# Fitting a minibinder to an aromatic surface bordered by charges

The site on this zinc/iron-chelating domain-containing protein from Archangiaceae mixes aromatic rings with acidic and basic side chains. A binder has to cover the rings without stranding the charges away from water or a partner. Every structure and outcome here is computed, and none is measured.

Target sequence: MSSSDLCRRCGLCCDGNLFSHVPLEHSEVDAARRHGLEVVQLAGGAPALRQCCPALRARQCSVYGARPEGCRRYGCRLLDALSRQTLSLEEALAVVERAHALLAVVERGLEPEPDRFVSVLERARFASWGGADGSSSSTNAARERAEAFLDEHFHGGPRRFEFLAGG

Starting 88-residue binder: SAKGWSPKDRKAMAELLYRSYVLLSQDPEKPKEPNPLKEAKEAVKTAKKSKNPEVREQAELLEKLVNGEGMSHKEAIETYQKIAKLFQ

Predicted starting complex, target first:
């Protein structure tokens, strides 16, 4: 169906730019680690998956059929619009391409990330915070445009993580 | 907003936010850094020396995150995001 066609070609749920963590059940931890996912745990807290997810390959989840429940349950606004047929798959994919293009502009203004531990948008935030002049004003403006685009088209879907407020 | 903070305070809080992010985002079985908790605690100490009470207040909230005291995972992420927004 067209919903799996969109998500297999999007990648934004897995690259850390929509959200940084996915809730994980304790019973899912061993399987997640076997699939090479990055499991994290705060002191006193339940486990979660870190995004930028290492299973992301060329905008596809390499373990799509074995995704943890949190990954399966999440649904962004764009997916909802496709499911409700307020736009076509081609139109939804065009929105995805625009999102990636905006993120690419941001990334060109940043120092390279050797292990992809931090998402593009979070790296841009750190650069803007980092002292007297952590980033150029053009990179910060690009970050704001990308965030606004994600807020408009991706955040606020009907099946979102209630504790992962957009920032 | 962080615009009113001194350059020293902004640097201290940016470092503390980064160290908090590392704690939120690393797998404790595969640490990205040798001693992430020690680094976060040192950043807390630096930020808490600020003469600005707003900075000390935010540093104290991040200290709870760093120490894991009385915070769920959701509360820790929300605390991080709230304070990060001060840097808009």
């Amino acid at each position: 169906m067209s919903s799996s066609d969109l998500c297999r070609r999007c990648g934004l749920c897995c690259d850390g730019n929509l959200f940084s963590h996915v809730p994980l059940e304790h019973s899912e931890v061993d399987a997640a680690r076997r699939h090479g996912l990055e499991v994290v745990q705060l002191a006193g807290g339940a486990p979660a998956l870190r995004q930028c997810c290492p299973a992301l390959r060329a905008r596809q989840c390499s373990v799509y059929g074995a995704r943890p429940e949190g990954c399966r349950r999440y649904g962004c606004r764009l997916l909802d619009a496709l499911s409700r047929q307020t736009l076509s798959l081609e139109e939804a994919l065009a929105v995805v391409e625009r999102a990636h293009a905006l993120l690419a502009v941001v990334e060109r203004g940043l120092e390279p990330e050797p292990d992809r531990f931090v998402s593009v948008l979070e790296r841009a935030r750190f650069a803007s915070w980092g002292g007297a002049d952590g980033s150029s004003s053009s990179t910060n403006a690009a970050r704001e445009r990308a965030e606004a685009f994600l807020d408009e088209h991706f955040h606020g879907g009907p099946r979102r993580f209630e504790f992962l407020a957009g920032g | 907003s962080a615009k009113g903070w001194s350059p020293k305070d902004r640097k201290a809080m940016a470092e503390l936010l980064y160290r908090s992010y590392v704690l939120l985002s690393q797998d404790p079985e595969k640490p990205k850094e040798p001693n992430p908790l020690k680094e976060a605690k040192e950043a807390v100490k630096t930020a808490k020396k600020s003469k600005n009470p707003e900075v000390r207040e935010q540093a104290e909230l991040l200290e709870k995150l760093v120490n894991g005291e009385g915070m769920s995972h959701k509360e820790a992420i929300e605390t991080y995001q709230k304070i990060a927004k001060l840097f808009q």

Initially, binder helices 1 and 4 lie against target F126, W129 and F163, while the loop after helix 1 meets target R33 and F117. Each trial alters the working design, the best so far, and is compared with it. Residues belong to the binder unless marked as the target's.

## Trial 1: E29->P + A84->L

E29->P + A84->L is far inferior by the score. Loop residue E29 forms a salt bridge with target R33, and A84 in helix 4 touches target W129. The variant has no reliable pose, so losing the charge and crowding the ring are only possible causes.

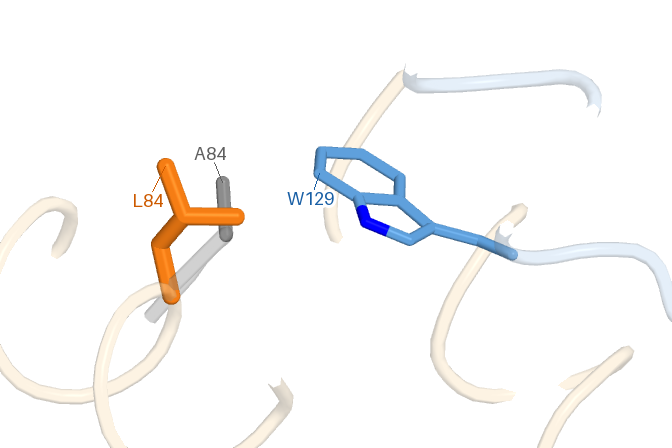
A84->L beside target W129, with the old side chain gray, the new one orange and target residues blue. Dashes in these pictures mark polar contacts in a single prediction; some don't hold up in repeat predictions, and the text doesn't count them.

## Trial 2: L17->K + L24->F + F87->I

By the score, L17->K + L24->F + F87->I is much inferior. L17 and F87 both rest on target W129, while the L24 backbone hydrogen-bonds to target H21. The variant cannot be placed with confidence. Burying lysine's charge may be costly, though that replacement is not isolated.

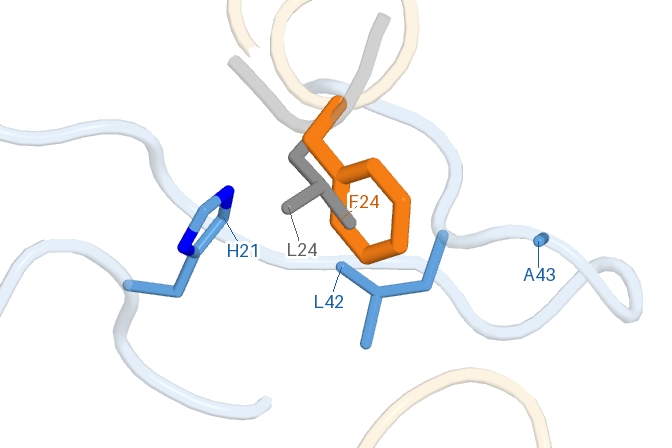
L24->F near target H21, L42 and A43.

## Trial 3: L17->K + S25->Q

L17->K + S25->Q also proves far inferior. S25, ending helix 1, fits against target R50 and F117, where glutamine may be too long. No dependable pose emerges, and the recurrence of lysine at 17 makes it a suspect.

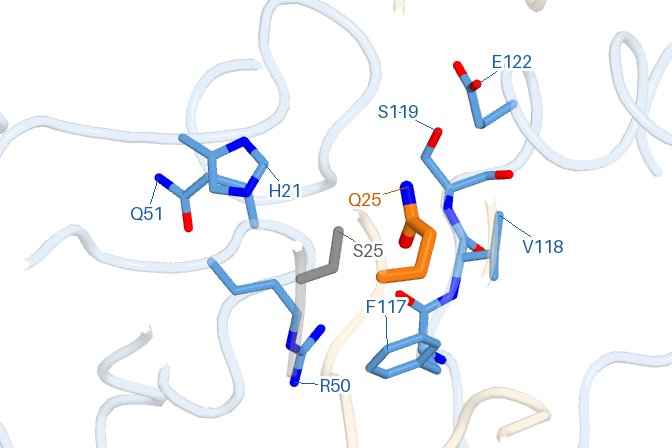
S25->Q laid onto the earlier pose, near target H21, R50 and F117.

## Trial 4: Y18->R + V22->I

Y18->R + V22->I is far superior by the score and becomes the working design. In helix 1, arginine lies against target F126 as tyrosine does, plausibly because its flat, cationic end suits an aromatic face. Isoleucine only grazes target F117, which valine contacts more fully, and H73 gains target Q41. These modest changes leave the large gain unexplained.

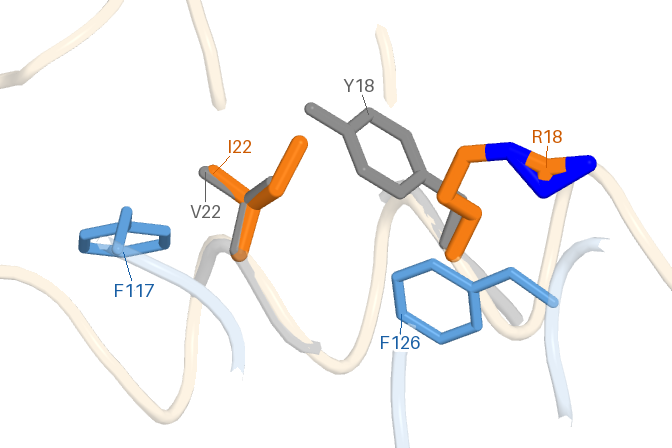
Y18->R + V22->I with target F117 and F126.

## Trial 5: K74->Q + Y80->F

With K74->Q + Y80->F, the design is greatly inferior. In helix 4, K74 leans on target F163, while Y80 touches target W129 and hydrogen-bonds to target E122. Phenylalanine lacks the hydroxyl for that bond, which may matter, but the new pose is uncertain.

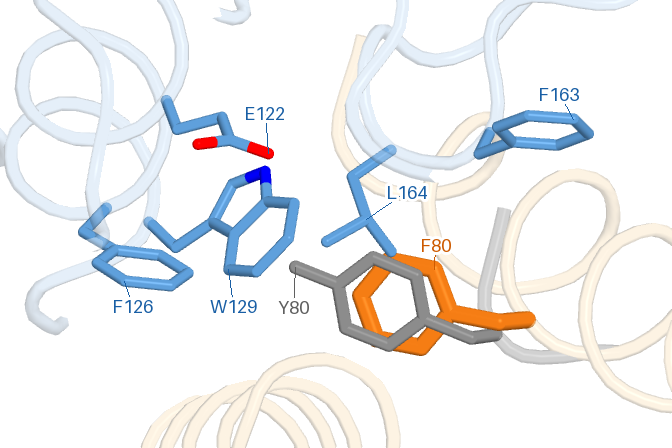
Y80->F among target E122, F126, W129 and F163.

## Trial 6: A76->G + Y80->F

The score rates A76->G + Y80->F far inferior. F80 keeps target W129 but loses target E122, and I77 leaves target F163. Glycine gives up a faint contact with target L42 and may loosen helix 4, so either replacement could be responsible.

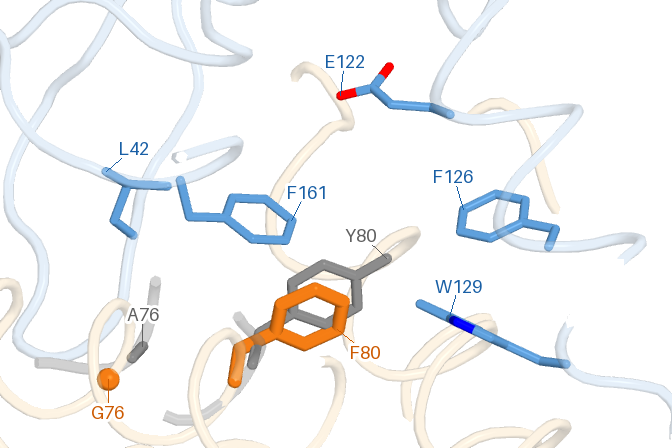
A76->G + Y80->F with target L42, E122 and W129.

## Trial 7: L24->I + K32->Y + Y80->F

L24->I + K32->Y + Y80->F comes out much inferior. Loop residue K32 touches target F117 but sits near the like charge of target R50. Any relief from removing that repulsion is apparently outweighed, and without a trustworthy pose the cause stays open.

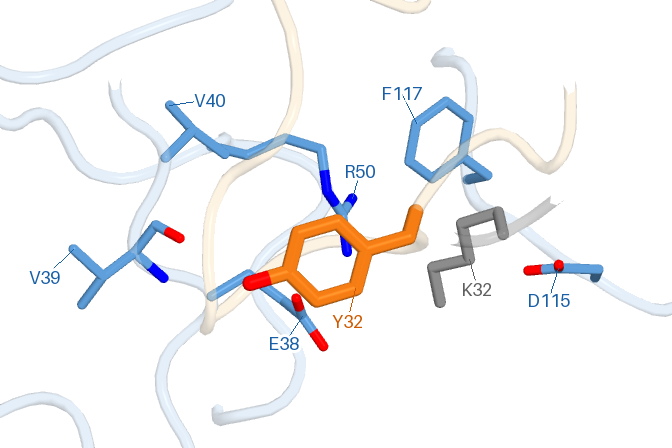
K32->Y laid onto the earlier pose, near target R50, D115 and F117.

## Trial 8: L24->D + S25->M + K32->I

L24->D + S25->M + K32->I is inferior by a wide margin. The backbones of L24 and S25 hydrogen-bond to target H21 and R50, respectively. Aspartate, a poor helix former, and the bulkier methionine might disturb this helix end, although the variant's placement is unresolved.

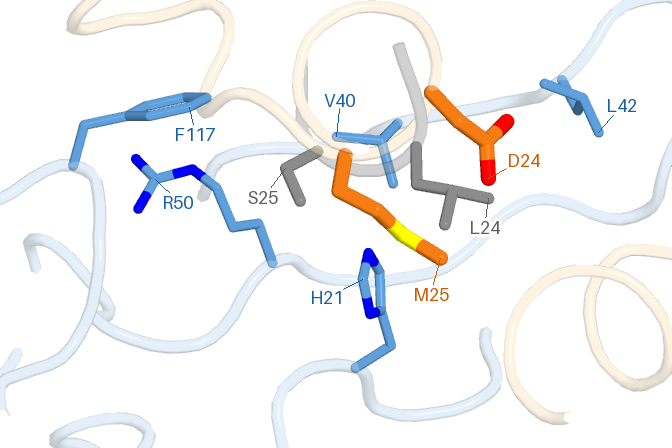
L24->D + S25->M laid onto the earlier pose, near target H21, L42 and R50.

## Trial 9: I77->V + Q81->N

I77->V + Q81->N is far inferior by the score. The smaller valine trades target H21 and F163 for target L164. Where Q81 simply touches target A165, asparagine hydrogen-bonds to the backbone of target F163 and A165. However, the pose shifts and L24, H73 and K74 lose contacts, which may cost more than the new bonds return.

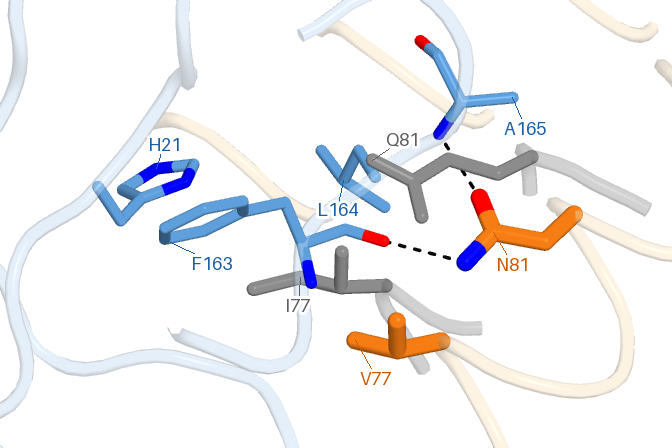
I77->V + Q81->N with target H21, F163, L164 and A165.

## Trial 10: K74->Q + A76->G + Y80->F

Combining K74->Q + A76->G + Y80->F gives a much inferior design. Glutamine preserves the contact with target F163, but G76 has no stable partner and F80 again loses target E122. The resemblance to trial 6 points toward those two shared replacements.

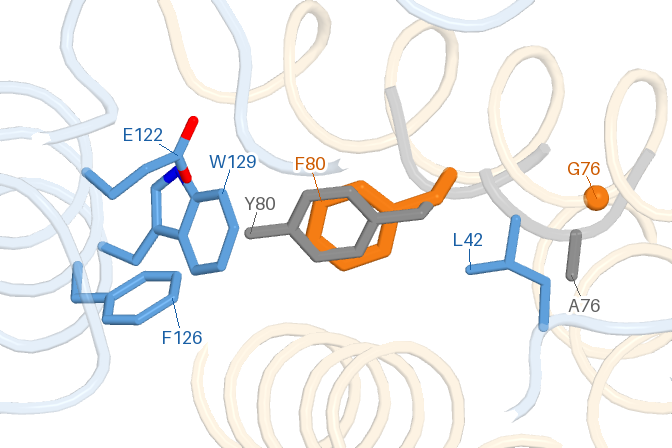
A76->G + Y80->F beside target L42, E122, F126 and W129.

## Trial 11: L23->V + D27->E

By the score, L23->V + D27->E is greatly inferior. D27 forms a salt bridge with target R33, whereas the longer glutamate meets target Q41 in a shifted pose. Valine loses a slight touch on target L42. Keeping a charge does not guarantee keeping its partner.

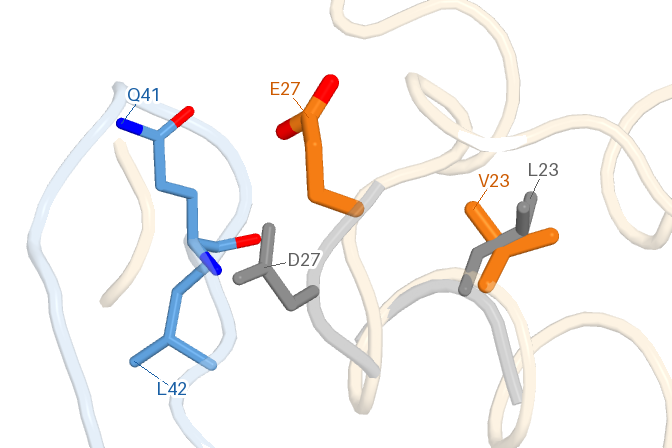
L23->V + D27->E near target Q41 and L42, with the old binder laid onto the new pose.

## Trial 12: P28->H + K30->W + G68->M

The loop replacements P28->H + K30->W + G68->M are far inferior. Histidine, like proline, only brushes target Q41. Tryptophan removes a positive charge near target R33, but neither it nor methionine finds a lasting contact. The pose moves and Y21 loses target V118, so the added bulk seems to buy little.

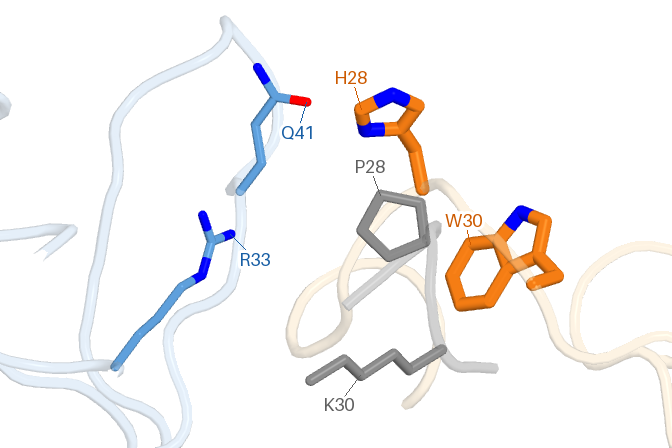
P28->H + K30->W with target R33 and Q41.

## Trial 13: R18->Y + S25->T + H73->N

R18->Y + S25->T + H73->N rates much inferior. Tyrosine still covers target F126, but threonine abandons target R50 for target H21. In helix 4, position 73 moves from target V40 and Q41 to target L42 and A43. Its new bond to the target backbone apparently cannot offset the other changes.

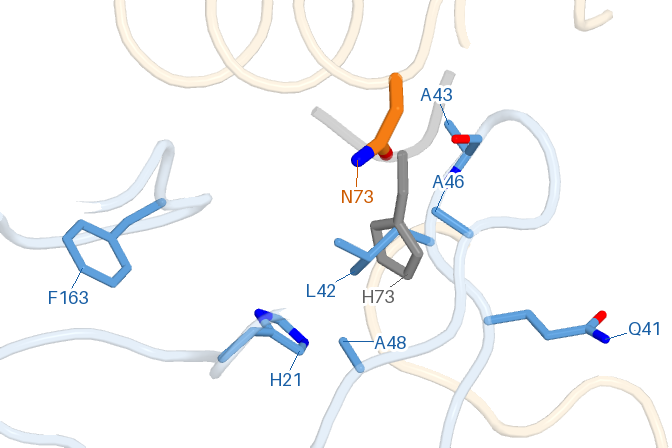
H73->N near target Q41, L42 and A43.

## Trial 14: P36->S + E39->R + Y80->F

P36->S + E39->R + Y80->F is far superior by the score, and all three replacements carry forward. In helix 2, neither P36 nor E39 steadily contacts the target. Now S36 hydrogen-bonds to target D115, while R39 forms a salt bridge with that aspartate and rests on target P114.

The pose shifts, pairing R18 and R19 with target E113 and moving position 80 from target E122 and W129 to target F126 and F163. Charge complementarity plausibly favors this arrangement, in which phenylalanine has aromatic neighbors and needs no hydroxyl, but no single replacement can take the credit.

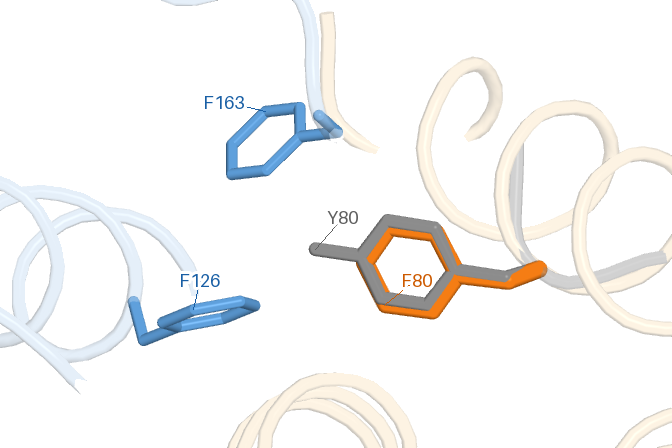
Y80->F with target F126 and F163, the old binder laid onto the new pose.

## Trial 15: P7->Y + R19->W

Against the new working design, P7->Y + R19->W is far inferior. R19 in helix 1 bridges target E113 and D115, whereas tryptophan merely skims target H21 in a different pose. Position 7 moves from the edge of target G130 onto target F117. Losing both salt bridges is a likely cost.

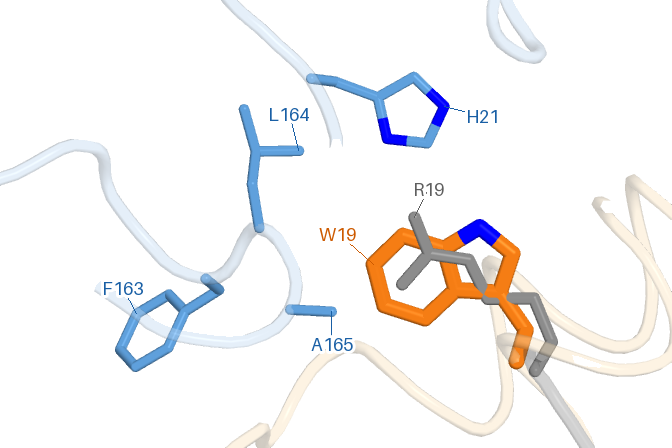
R19->W near target H21 and F163, with the old binder laid onto the new pose.

## Trial 16: R18->Y + R19->N

R18->Y + R19->N is much inferior by the score. Tyrosine keeps target F126 and adds target V118, while asparagine finds no consistent partner. The arginines' salt bridges to target E113 and D115 disappear, suggesting that packing cannot substitute for charge here.

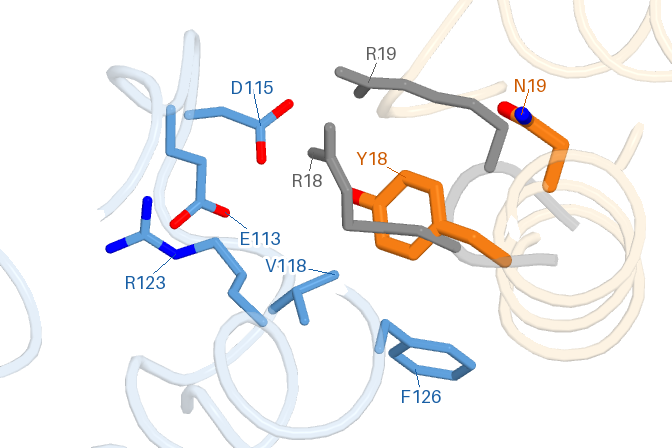
R18->Y + R19->N with target E113, D115, V118 and F126.

## Trial 17: K11->G + R39->A + Q81->M

K11->G + R39->A + Q81->M turns out greatly inferior. Alanine loses arginine's hold on target P114 and D115, and methionine cannot reproduce glutamine's hydrogen bond to the backbone of target F163. K11 hardly reaches the target, but glycine could destabilize helix 1. All three may contribute.

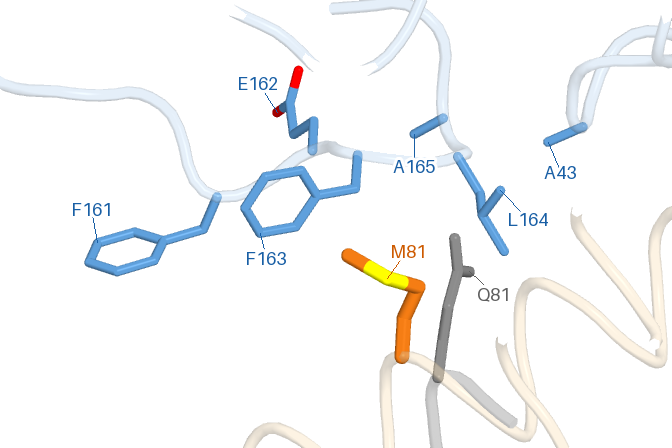
Q81->M near target E162, F163 and A165.

## The resulting design

The best design overall comes from trial 14. It carries Y18->R + V22->I + P36->S + E39->R + Y80->F, is far superior to the start by the score, and has a confidently predicted interface.

Final sequence: SAKGWSPKDRKAMAELLRRSYILLSQDPEKPKEPNSLKRAKEAVKTAKKSKNPEVREQAELLEKLVNGEGMSHKEAIETFQKIAKLFQ

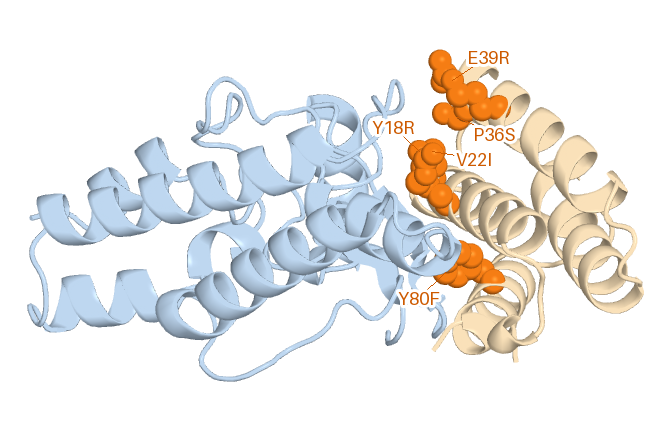
The final complex, with the target pale blue, the binder pale orange and side chains that differ from the start as orange spheres.

## What this target wants from a binder

The predictions favor positive charge facing the target's acidic loop: R18 and R19 at target E113, and R19 and R39 at target D115, supported by the small, polar S36. They also favor a nonpolar cover for the rings, with A14, L17, A84 and F87 on target W129, I22 on target F117, and aromatic Y21 and F80 on target F126 and F163. Phenylalanine at 80 is favored only alongside S36 and R39, in a pose where Y21 supplies the hydrogen bond to target E122.

At the edges, the favored design keeps short S25 and D27 paired with target R50 and R33, respectively, and polar H73 and Q81 bonded to the target backbone. Because replacements always come in groups, the warnings are tentative: avoid charge at 17, bulk at 25, glycine within helices, and removal of the arginines facing the acidic loop.